Engineer: The target is a bacterial DUF1508 domain-containing protein: MAHKFKITAAKNGEFTAKFVYNSETMVWSENYKSKASAQNCIESIKKNAPSAAIVDLTKGEEGKGYRFEIAASKDGQTFVRFVAANNETMVRSETYKSKSSAKNCIKSVQERGPKAETVDEA

The starting design is a 65-residue minibinder: GLGDLTPEDRENMEEFIALARKELPPEEAAEFERMFRQAYGAPPSERLDAVMNVQGRLAAAIKAQ

Folding the sequences together gives this model.
Amino acid sequence: MAHKFKITAAKNGEFTAKFVYNSETMVWSENYKSKASAQNCIESIKKNAPSAAIVDLTKGEEGKGYRFEIAASKDGQTFVRFVAANNETMVRSETYKSKSSAKNCIKSVQERGPKAETVDEA
Amino acid sequence: GLGDLTPEDRENMEEFIALARKELPPEEAAEFERMFRQAYGAPPSERLDAVMNVQGRLAAAIKAQ
Repeated sequence: MAHKFKITAAKNGEFTAKFVYNSETMVWSENYKSKASAQNCIESIKKNAPSAAIVDLTKGEEGKGYRFEIAASKDGQTFVRFVAANNETMVRSETYKSKSSAKNCIKSVQERGPKAETVDEA
Repeated sequence: GLGDLTPEDRENMEEFIALARKELPPEEAAEFERMFRQAYGAPPSERLDAVMNVQGRLAAAIKAQ
């Protein structure tokens, strides 16, 4: 109930895939030229996120394949990316003051994402 | 309960409490400590949602400073 995927209109008539908790956008994609591509991003996350490795780049860890990365932002805060096997970033989070928030973002995508409904708001 | 937290979950809980103490007045930080201990003490199936709720409230309280 509290977790949803959304497809939203972006600038230029493109589309963004988002994962949302209680109106807060947890992670979002780059812009896609079609709704179908945004939908495919969401399906890939649902399929691949539950078993994906968690790679903490702030500790110098490395990984391959579908994975979450915990990264430092320029201002020293922490954020999350979900990365496809081809090393393309699928979605990213806002920055957090606490790495624990980044870890909870990952857990929510893994545990709540597969069953979350997708709402087409575009 | 708190007794079934993994070491990592316990570390994460303490990190949230430390953040509250750093960013908020002492009385407010103590309130968040109680809320985080209660949320992490929830049954495992409910814990993530409970913790994320308190975490969001903490973020809002910090912004209000």

How does it sit on the target?

Analyst: All the structures and binding effects here are computed predictions, not laboratory measurements. The binder lays helices 1 and 3 against a mostly helical patch. On helix 1, E8 and D9 form salt bridges with target K103 and K107, respectively. Binder N12, E15 and F16 gather around target S100, and L19 rests on target K97.

On helix 3, L48 and Q55 lie along the target helix, D49 pairs with target R112, M52 reaches target strand residues Y21 and M26, and I62 meets target K97.

Engineer: Take that as the working design. What's the effect of E15Q on binding?

Analyst: Negative, as predicted. On helix 1, E15 hydrogen-bonds to target S98 and S100, including the backbone of S100. The glutamine variant has no reliable placement. Since the size is similar, the loss of charge may be what matters.

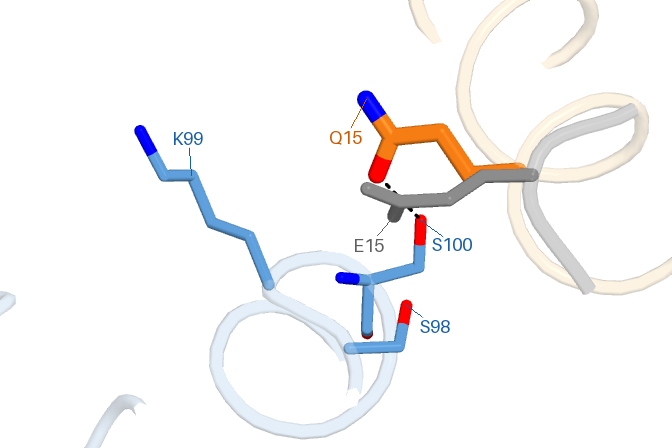
E15Q beside target S98, K99 and S100, with the old side chain in gray, the new one in orange and target residues in blue. Each close-up shows one of several predicted models, with close polar atoms joined by dashes; some don't hold up in repeat predictions, and the text doesn't count them.

Engineer: Claim: D9Y makes a better binder than the working design. Agree or disagree?

Analyst: Disagree; it is predicted to bind worse. Tyrosine cannot replace the salt bridge from D9 on helix 1 to target K107. That is a plausible cost, though the variant's position is too uncertain to read new contacts.

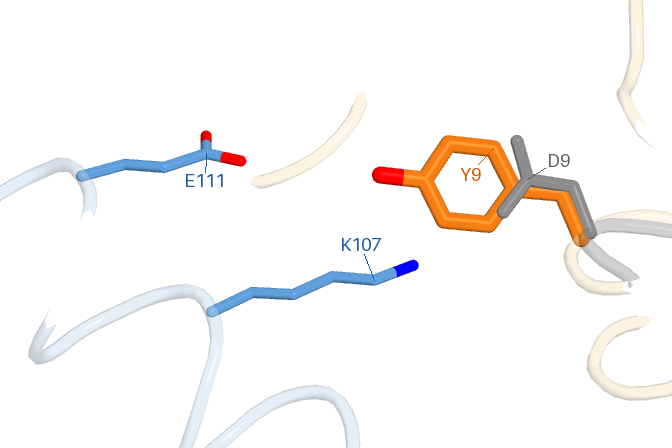
D9Y laid onto the earlier design's pose, near target K107 and E111.

Engineer: Will E15S let the binder engage the target more strongly?

Analyst: No, less strongly by prediction, and no dependable arrangement emerges. Serine can hydrogen-bond, but it is short and, like glutamine, uncharged. Both results suggest that the patch around target S98 and S100 prefers a carboxylate.

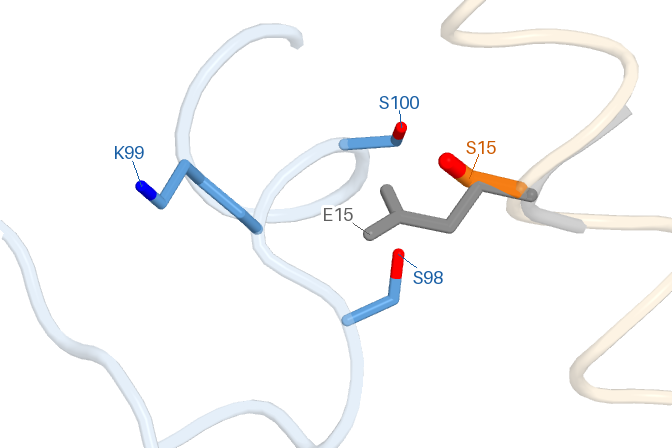
E15S with target S98, K99 and S100.

Engineer: True or false: relative to the working design, L48R would favor binding.

Analyst: False; it is expected to disfavor binding. L48 on helix 3 nestles against target N104, K107, S108 and E111. With arginine, the binding geometry is unresolved. A long, positive side chain may fit poorly so near target K107 and R112.

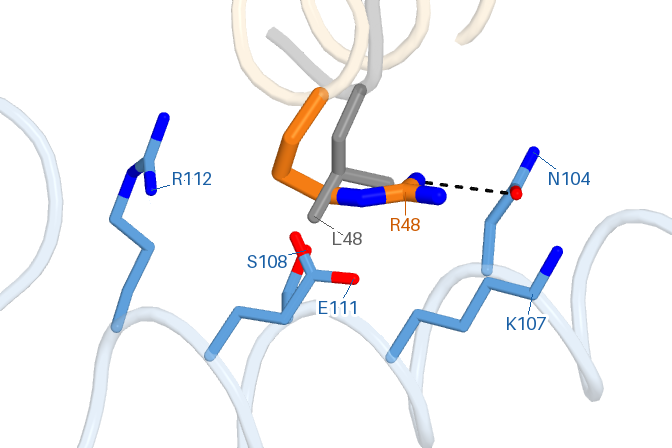
L48R among target N104, K107, S108, E111 and R112.

Engineer: Rate F16Q as a mutation for binding.

Analyst: Most likely harmful, the prediction says. The ring of F16 on helix 1 lies against target S100 and S101. A neutral amide might seem suited to serines, but the variant cannot be placed with confidence, so its contacts offer no explanation.

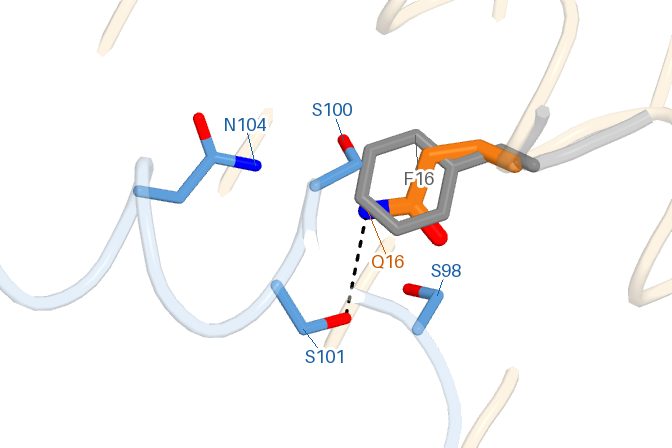
F16Q near target S98, S100, S101 and N104.

Engineer: What does L48Q do to binding?

Analyst: The computed effect is negative, and the bound arrangement is uncertain. Glutamine adds no charge, so repulsion alone cannot explain both mutations at this position. More likely, leucine's compact, nonpolar shape suits the surface between target N104 and E111.

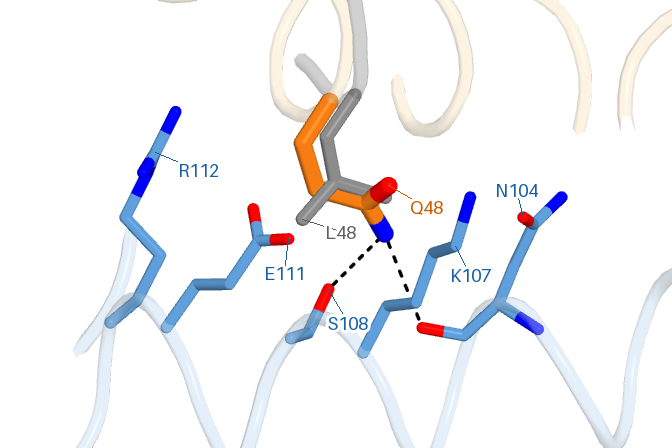
L48Q with target N104, K107, S108, E111 and R112.

Engineer: Claim: the M52E variant binds better than the working design. Do you agree?

Analyst: I disagree; its modelled binding is worse. M52 on helix 3 fits against target Y21, M26 and S108, where strands meet the helix. The variant has no trustworthy placement, perhaps because burying a charge against an aromatic ring and a methionine is costly.

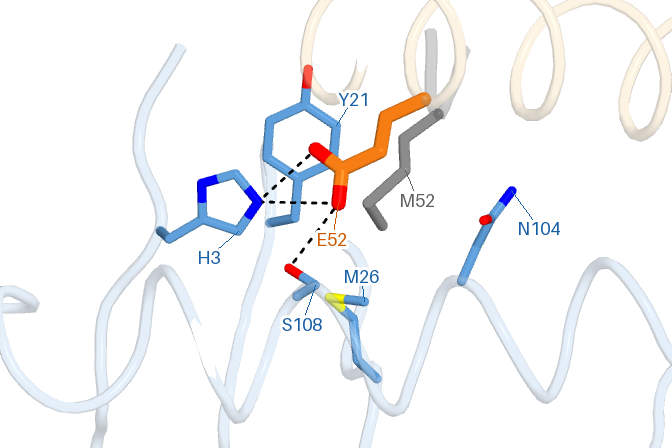
M52E among target H3, Y21, M26, N104 and S108.

Engineer: Will F16L give a stronger hold on the target?

Analyst: No, a weaker one is predicted. Leucine keeps the position nonpolar but removes the ring that meets target S100 and S101, and where it would sit is unclear. Hydrophobic character alone seems insufficient here.

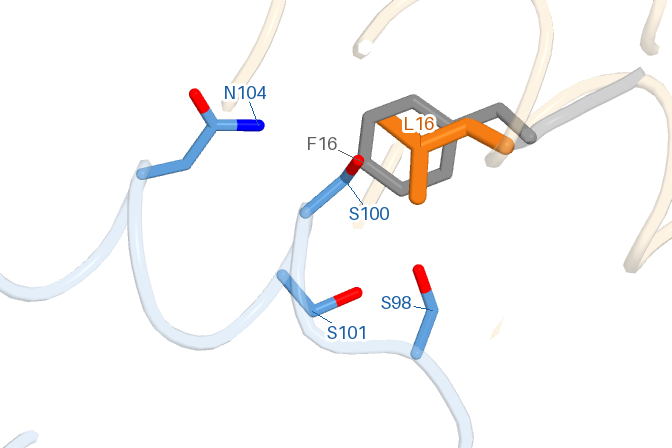
F16L beside target S98, S100, S101 and N104.

Engineer: True or false: D9S would favor binding.

Analyst: False; it is predicted to disfavor binding heavily. Serine gives up the salt bridge to target K107, and the complex is poorly defined. Together with D9Y, this suggests that the negative charge matters, though it leaves the size of this drop unexplained.

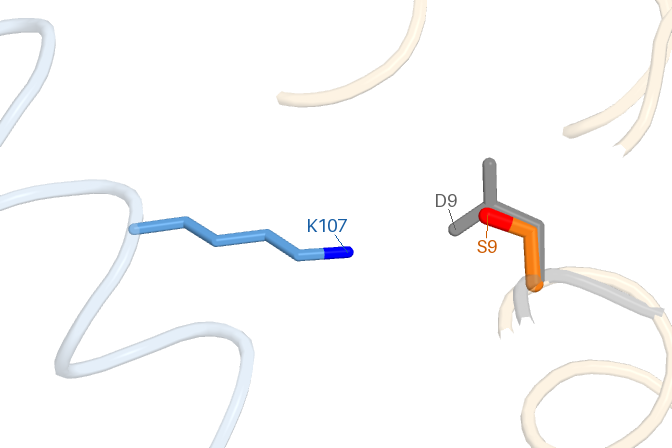
D9S laid onto the earlier design's pose, beside target K107.

Engineer: How would you rate N12T?

Analyst: Probably harmful, going by the prediction, so the starting sequence remains the working design. N12 on helix 1 rests against target S100 and hydrogen-bonds to it and to target K103. Threonine yields no convincing fit. Its branched side chain may lack the amide's reach, and it is a poor helix former.

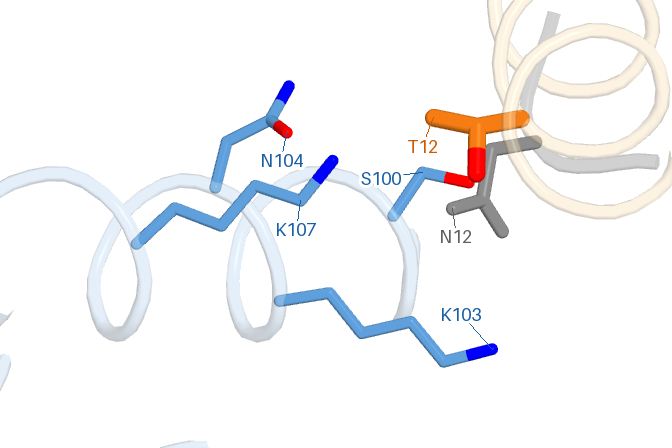
N12T with target S100, K103, N104 and K107.

Engineer: What's the effect of F16D?

Analyst: Positive, by a large predicted margin, and it joins the working design. Where phenylalanine only leans on target S100 and S101, aspartate hydrogen-bonds to S100. Binder Y40 on helix 2 also gains a hydrogen bond to that serine, while binder E15 settles against target S98 and bonds to the backbone of target K99. In exchange, binder N12 and E15 lose hydrogen bonds to target S100, and binder L48 leaves target E111.

Since neither glutamine nor leucine helps, I infer that a short, charged acceptor particularly suits this serine-rich patch.

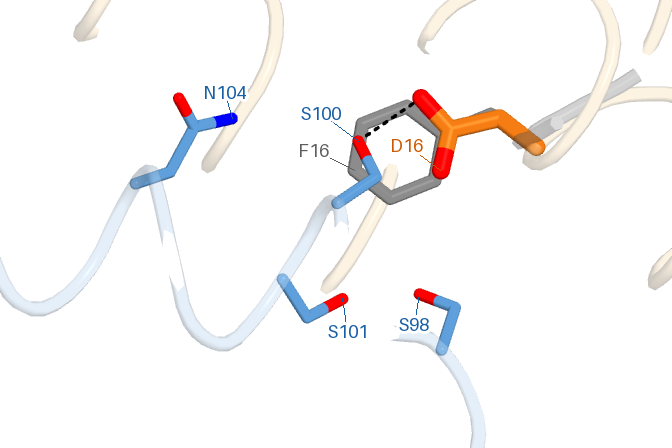
F16D near target S98, S100, S101 and N104.

Engineer: Claim: adding L19P makes a better binder. Agree or disagree?

Analyst: Disagree; predicted binding is far worse. Proline still touches target K97, as leucine does, but binder E15 loses its hold on target S98 and the K99 backbone. Proline lacks the backbone hydrogen a helix needs, so it probably distorts helix 1 and displaces E15 a turn away.

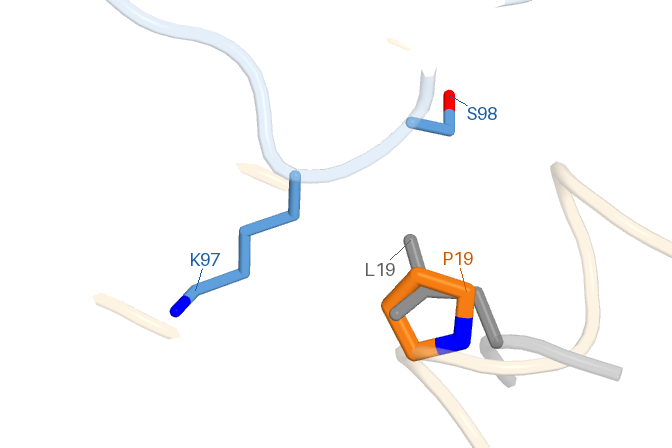
L19P beside target K97 and S98.

Engineer: Will E15N let the binder engage more strongly?

Analyst: No, less strongly in the prediction. Glutamate reaches target S98 and the K99 backbone, whereas asparagine makes no lasting contact. Hydrogen bonds also vanish from binder N12 to target K103, and from binder D16 and Y40 to target S100. A new one from binder N53 to target Y21 does not compensate. Glutamate's reach and charge appear to steady the surrounding network.

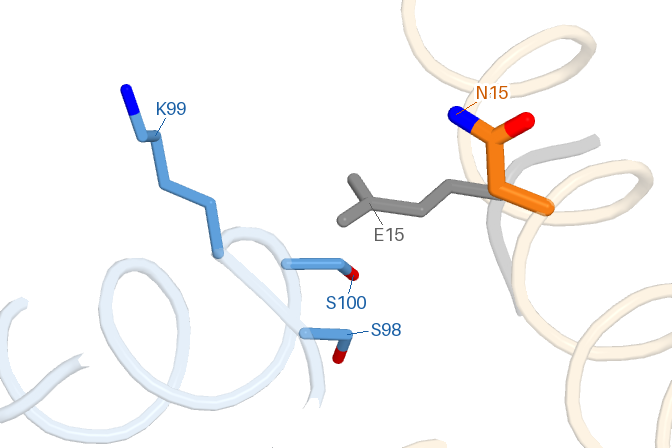
E15N with target S98, K99 and S100.

Engineer: True or false: relative to the working design, D49E would favor binding.

Analyst: True, as modelled, and it is carried forward with F16D. On helix 3, glutamate keeps aspartate's salt bridge to target R112 and also lies against target H3 and Y21. Binder M52 gains packing against that tyrosine in this step, and binder N53 hydrogen-bonds to it. The extra methylene may let the side chain cover the strands while its charge still reaches the arginine.

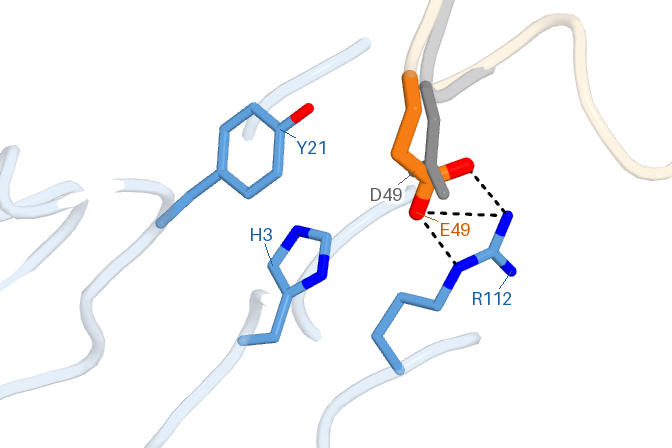
D49E among target H3, Y21 and R112.

Engineer: Rate Q55S for its effect on binding.

Analyst: Very harmful, according to the prediction. In the working design, Q55 on helix 3 hydrogen-bonds to target S100 and N104 and rests on S101. Serine only grazes S101. Binder E8 also loses its salt bridge to target K103, and binder M52 its contact with target N104. Serine is probably too short to span the gap, which may loosen the seating of both helices.

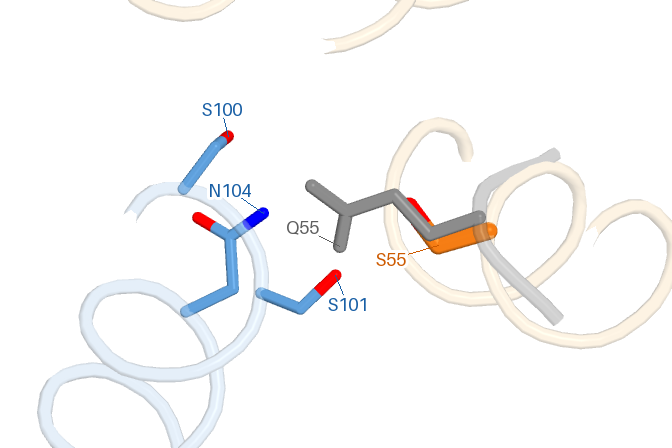
Q55S beside target S100, S101 and N104.

Engineer: How does G56I affect binding?

Analyst: Positively, by prediction, so it is kept. Glycine on helix 3 has no persistent contact with the target, while isoleucine presses against target Y21 and E24. The added nonpolar bulk probably fills unused space by the strands, and replacing glycine may also steady the helix.

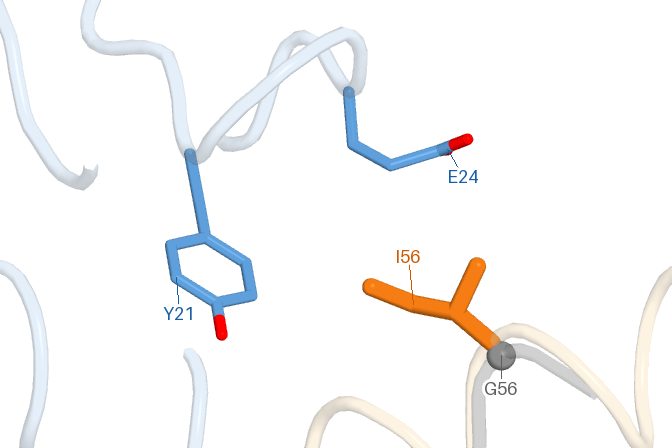
G56I with target Y21 and E24.

Engineer: Which design comes out best overall?

Analyst: F16D/D49E/G56I, which has a confidently modelled interface and is predicted to bind far better than the start. Its sequence is: GLGDLTPEDRENMEEDIALARKELPPEEAAEFERMFRQAYGAPPSERLEAVMNVQIRLAAAIKAQ

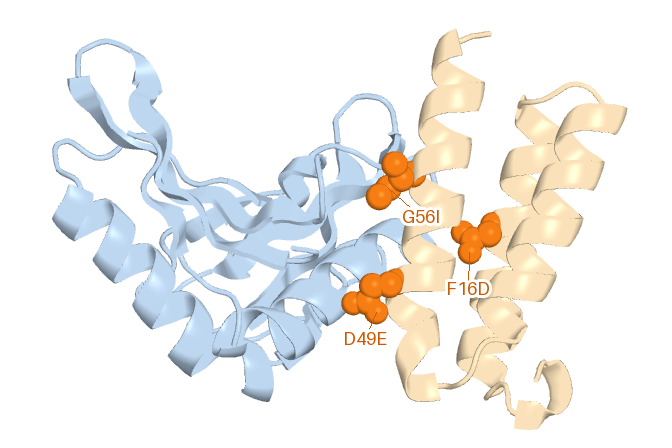
The whole final complex, with the target in pale blue, the binder in pale orange and the F16D/D49E/G56I side chains as orange spheres.

Engineer: So what does this target want from a binder?

Analyst: The predictions favor a polar network around target S98 to N104. On the binder, that means a short carboxylate at 16, a longer one at 15, and the amides of N12 and Q55, with Y40 adding a hydrogen bond. They also favor acidic residues facing the target's positive charges: aspartate at 9 for K107 and glutamate at 49 for R112. Binder E8 pairs similarly with target K103, though no step tests it.

Along helix 3, they favor nonpolar packing, with L48 on the target helix and M52 and I56 around target Y21. Binder L19 and I62 flank target K97.

They disfavor polar or charged replacements at 48 and 52, removing the charge at 9 or 15, threonine at 12, a short side chain at 55, and proline at 19 within helix 1.